Side-chain requirements for a minibinder against a Bacillus AsnC/Lrp domain

A largely helical surface that mixes apolar side chains with acids and amides poses a problem of balance: a binder must bury the former without stranding the latter away from water. Such a site lies on the target here, a Bacillus transcription regulator protein containing an AsnC/Lrp ligand binding domain.

Target sequence: MKNTVIQTKSAHMIGTENSVKETTTNSLQAILEIKVKEGQYQEFMGCILLETNIEFCYRVTGKTDFIAKIIIADLKELEEFVDNYSSVAQIVSNLIIFKTNTNFDLAEN

Starting minibinder, 80 residues: SREEIKEQAVEAAKEEYKDEVDWDKIEVVQVYLIDKKNGKYYVAIFLSDNEEAAKGLDKVDEDGKEYFYIKLKNFKPKNQ

The binder lays its strands across target residues Q42 to E51 and D83 to V88. Each variant is made from, and compared with, the best design so far, called the working design. All structures and binding effects are computed, not measured, and may be mistaken.

1. Y42L replaces a tyrosine on the binder's second strand that rests against target C47. With this edit, predicted binding comes out stronger than for the starting design, and L42 is kept. Leucine touches target C47 and Y85, while binder I34 reaches target E43 and binder A44 reaches target L50, suggesting that the smaller residue lets the sheet settle closer.

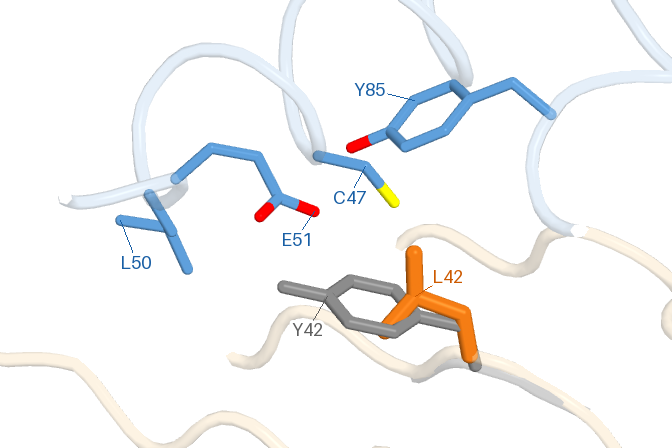
Y42L beside target C47, L50, E51 and Y85, with the old side chain gray, the new one orange and target residues blue. The close-ups each come from a single predicted structure, whose polar contacts are dashed; only those that persist from model to model count as bonds in the text.

2. F46Q alters a second-strand ring lying on target G46, L49 and L50. Predicted affinity decreases sharply, and the edit is dropped. The pose shifts and glutamine finds no lasting contact, probably because a flexible amide covers this apolar patch poorly.

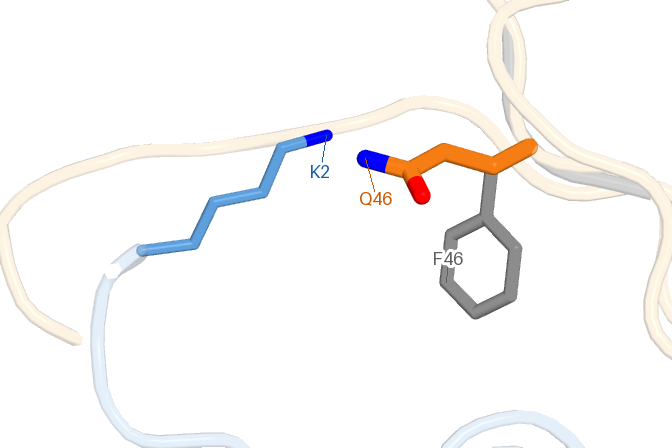
F46Q near target K2, with the old binder laid onto the new pose.

3. F46Y adds a hydroxyl to that same ring. Versus the working design, it is predicted to bind better, and it is carried forward. Tyrosine covers target G46 and L50 and hydrogen-bonds to the glycine's backbone, which plausibly outweighs the lost contacts of the ring with target L49 and of binder A44 with target L50.

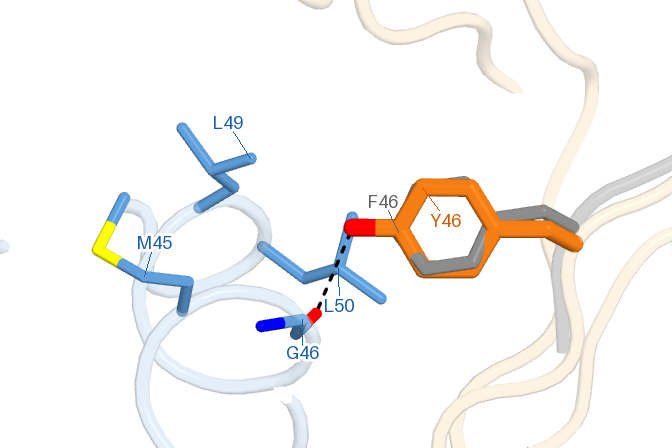
F46Y with target M45, G46, L49 and L50.

4. V43A/Y46F shortens a second-strand valine with no stable target contact and removes the hydroxyl bonded to target G46. Modelled binding comes out weaker, and neither edit is kept. Phenylalanine regains target L49 but lacks the hydrogen bond, consistent with variant 3, although V43A may contribute.

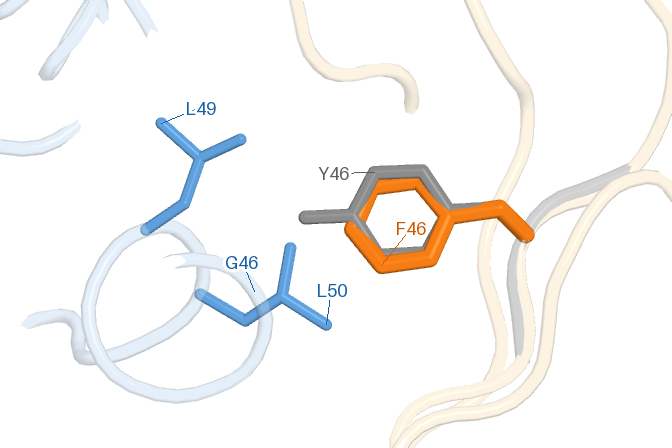
Y46F with target G46, L49 and L50, overlaid in the new pose.

5. D35P changes a first-strand residue whose backbone hydrogen-bonds to target S87. Predicted affinity is about maintained, and the working design stands. The bond survives, apparently independent of the side chain, and binder R2 gains a salt bridge to target E43 without evident benefit.

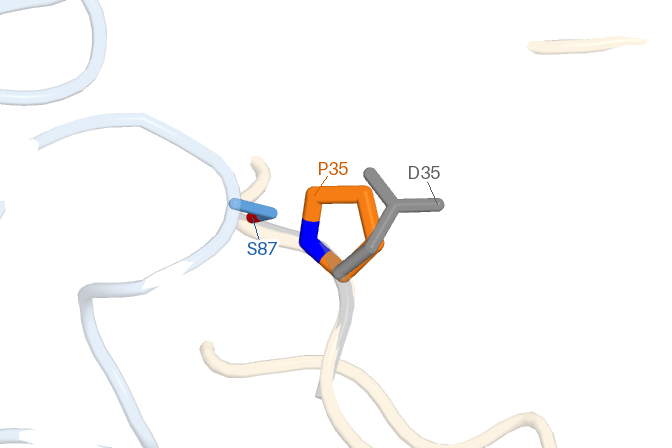
D35P beside target S87.

6. I34W enlarges a first-strand residue nestled among target E43, C47, Y85 and V88. The variant is predicted to bind far worse and is discarded. No reliable pose emerges, and the indole is presumably too bulky for this space.

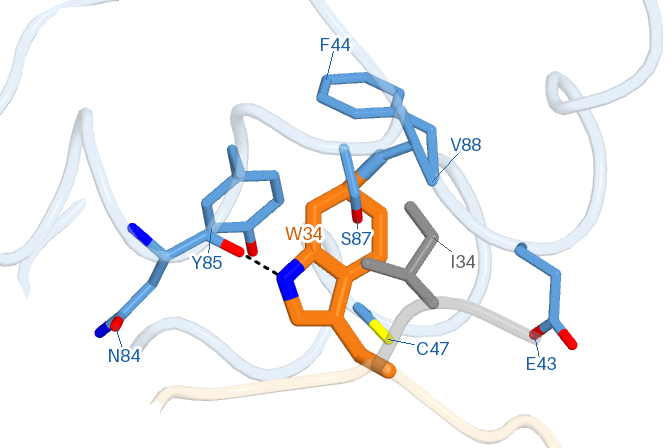
I34W among target residues including E43, C47, Y85 and V88.

7. K36R exchanges a first-strand lysine that leans on target N84. Computed binding comes out weaker, so lysine stays. Arginine keeps the contact, hydrogen-bonds to target N84 and forms a salt bridge with target E80, gains that leave the result unexplained.

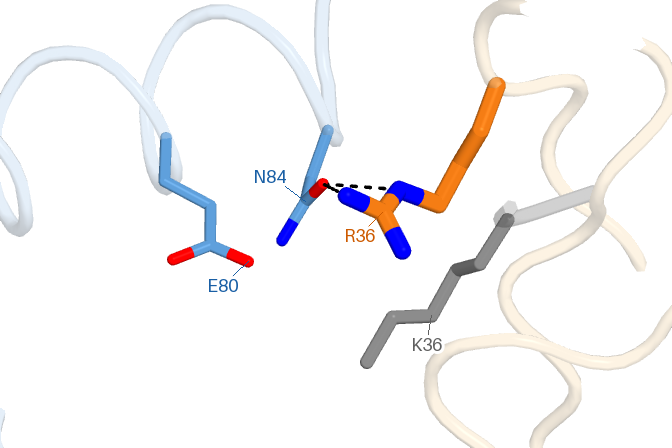
K36R with target E80 and N84.

8. D35E lengthens the aspartate whose backbone bonds to target S87. Expected affinity is essentially maintained, and the edit is not adopted. The backbone bond again persists, while binder R2 pairs with target E43 and binder L42 trades target C47 for N84.

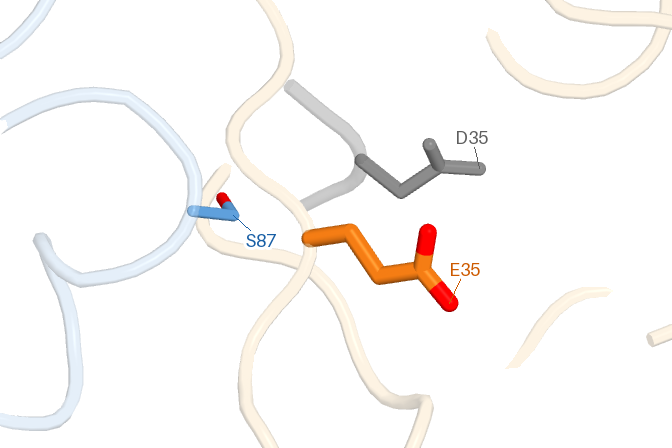
D35E beside target S87.

9. I34N/V60M alters the isoleucine among target E43, C47, Y85 and V88 and a third-strand valine touching target L50. The pair is predicted to bind far worse and is rejected. In a shifted pose, methionine touches target L49 and L50, while asparagine bonds to the target N84 backbone but loses E43 and Y85. Burying an amide may be costly, though the edits are not separated.

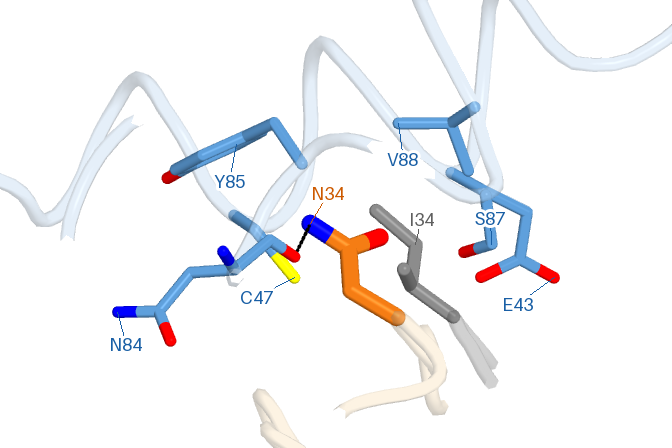
I34N with target E43, C47, N84, Y85, S87 and V88.

10. A44L enlarges a second-strand alanine facing target C47. Predicted binding comes out much weaker, and alanine stays. The binder cannot be placed with confidence, suggesting room for little more than a methyl group.

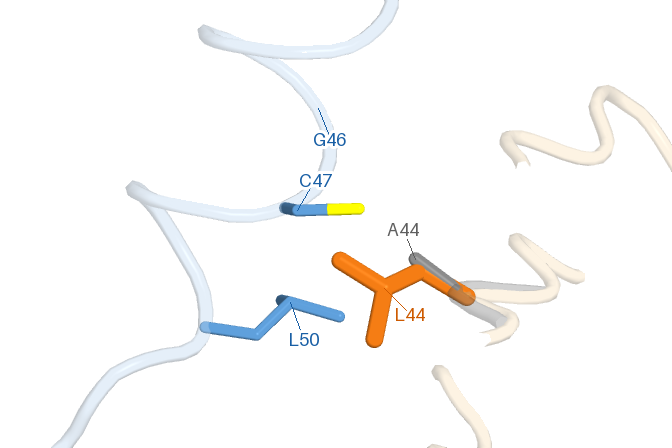
A44L laid onto the earlier pose, with target G46, C47 and L50.

11. Y46I replaces the tyrosine that bonds to target G46 and covers L50. Modelled affinity decreases steeply, and the edit is dropped. The binder shifts, and isoleucine touches only target L50. Hydrophobicity alone seems insufficient, since a branched chain cannot lie over glycine as a flat ring can.

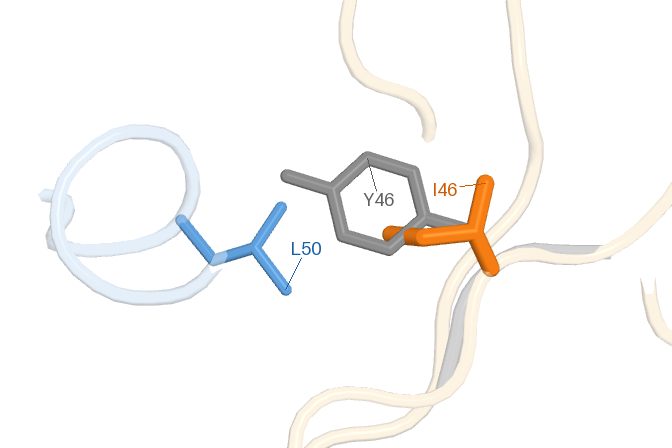
Y46I with target L50, overlaid in the new pose.

12. L33V/Y69Q changes a first-strand leucine grazing target E43 and a fourth-strand tyrosine resting on target L50. Versus the working design, it is expected to bind far worse and is set aside. Both contacts persist in a shifted pose. Glutamine may shield target L50 less well, but either edit could be responsible.

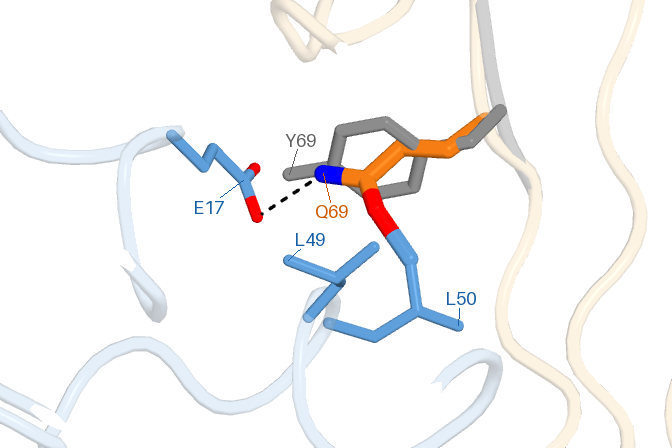
Y69Q with target E17, L49 and L50, overlaid in the new pose.

13. Y32G/S48K removes a first-strand ring spanning target Q42, E43 and G46 and changes a loop serine without stable target contact. Predicted binding comes out far weaker, and neither edit is retained. Glycine only brushes target E43 and C47, and lysine finds no lasting partner. Lost packing and a looser strand are plausible causes, though S48K cannot be excluded.

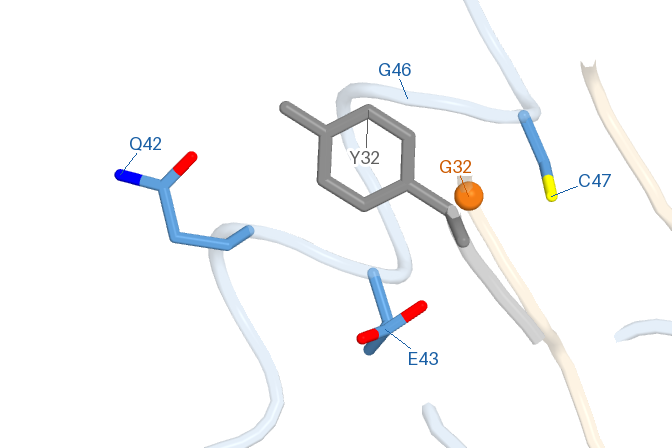
Y32G with target Q42, E43, G46 and C47.

14. Y32F takes only the hydroxyl from that ring. Computed affinity is roughly maintained, and tyrosine stays. Although the pose shifts, phenylalanine still covers target Q42, E43 and G46, so the hydroxyl appears dispensable.

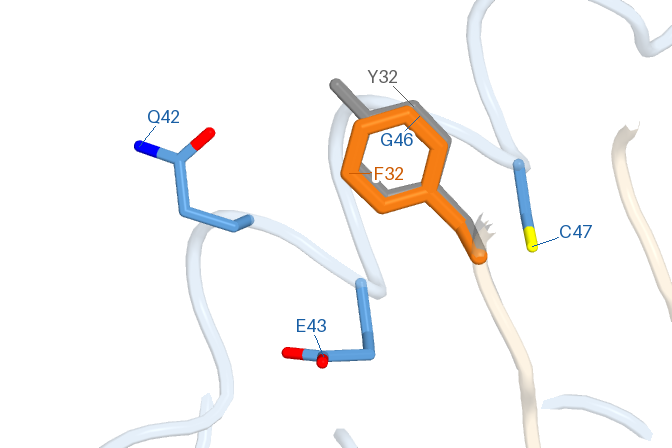
Y32F with target Q42, E43, G46 and C47, overlaid in the new pose.

15. D35L/K71I replaces the aspartate bonded to target S87 and a fourth-strand lysine that hydrogen-bonds to the target L50 backbone and pairs with target E51. It is predicted to bind about equally well and is not adopted. The pose shifts, leucine keeps the backbone bond, and isoleucine meets target L50, perhaps offsetting the lost polar interactions.

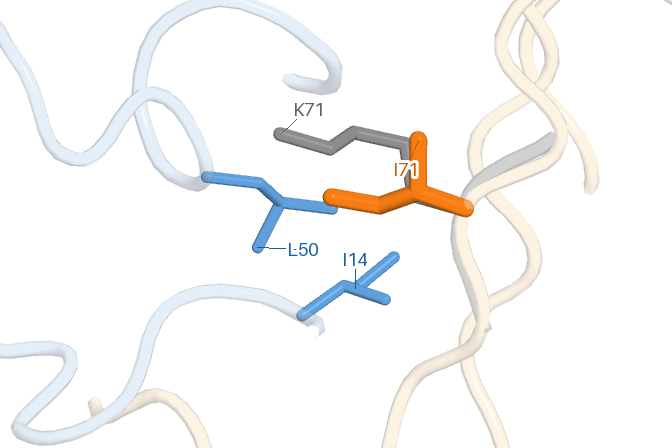
K71I with target I14 and L50, overlaid in the new pose.

16. D35P/K71F changes the same partners of target S87, L50 and E51. Modelled binding comes out stronger, and both edits are carried forward. In a shifted pose, proline keeps the backbone bond and rests against target S87, while phenylalanine spans target C47, L50 and E51. Binder K73 now pairs with target E51 and binder R2 with target E43, and binder L42 moves from target C47 to N84. Because D35P alone is neutral, the ring's broad packing probably supplies the gain.

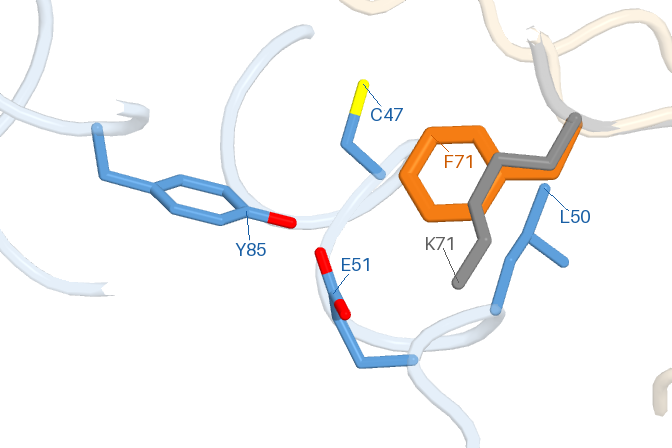
K71F with target C47, L50, E51 and Y85, overlaid in the new pose.

17. Y69R/F71R replaces the fourth-strand rings on target L50, the latter also touching C47 and E51. Predicted affinity decreases greatly, and the rings stay. The pose shifts, with binder R69 bonding to the target L50 backbone and binder R71 replacing K73 as the partner of target E51. These polar links apparently cannot repay the lost aromatic packing, though each edit's share is unknown.

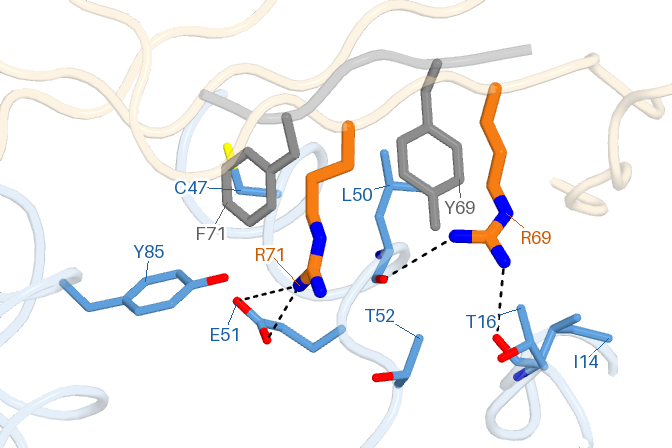
Y69R/F71R among target residues including C47, L50, E51 and Y85.

18. Y46E puts an acid in place of the tyrosine on target G46 and L50. It is predicted to bind worse and is dropped. The binder moves toward target K2 and I6, and glutamate holds no stable contact, probably because it offers neither a ring nor a hydrogen-bond donor.

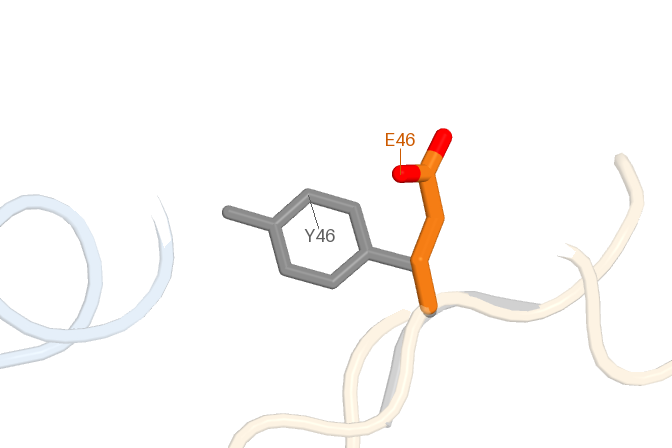
Y46E overlaid in the new pose, with no target residue close enough to draw.

19. Y46R substitutes a base for the same tyrosine. Computed binding comes out weaker than for the working design, which is retained. The pose again shifts and arginine has no steady partner, suggesting that neither charge suits this patch.

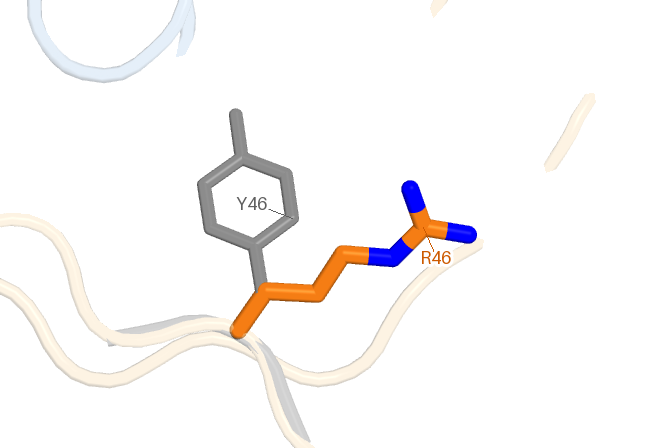
Y46R overlaid in the new pose, with no target residue close enough to draw.

The best design overall is variant 16, which carries D35P/Y42L/F46Y/K71F. It has a confidently modelled interface and is predicted to bind far better than the start.

Final sequence: SREEIKEQAVEAAKEEYKDEVDWDKIEVVQVYLIPKKNGKYLVAIYLSDNEEAAKGLDKVDEDGKEYFYIFLKNFKPKNQ

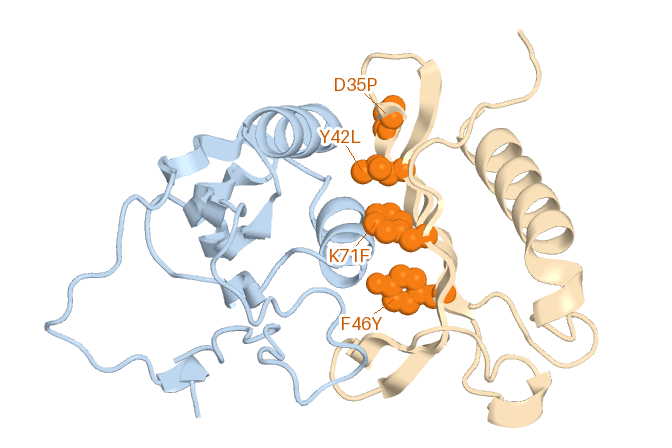
The final complex, with the target pale blue, the binder pale orange and side chains that differ from the start as orange spheres.

The predictions favor a binder that covers target G46, C47, L50, Y85 and V88 with closely fitted, largely apolar side chains. Binder position 46 calls for an aromatic ring, preferably tyrosine with its bond to the target backbone. Isoleucine suits binder position 34, leucine 42 and alanine 44. Rings also appear favored at binder positions 32, 69 and 71, although that evidence comes from paired edits. Position 35 bonds through its backbone and tolerates varied side chains, while binder R2, K37 and K73 meet target E43, D83 and E51 in salt bridges whose separate value is untested. The predictions disfavor added bulk at binder positions 34 and 44, a non-aromatic residue at 46, arginine at 36, and exchanging the fourth-strand rings for charges, even when new polar contacts result.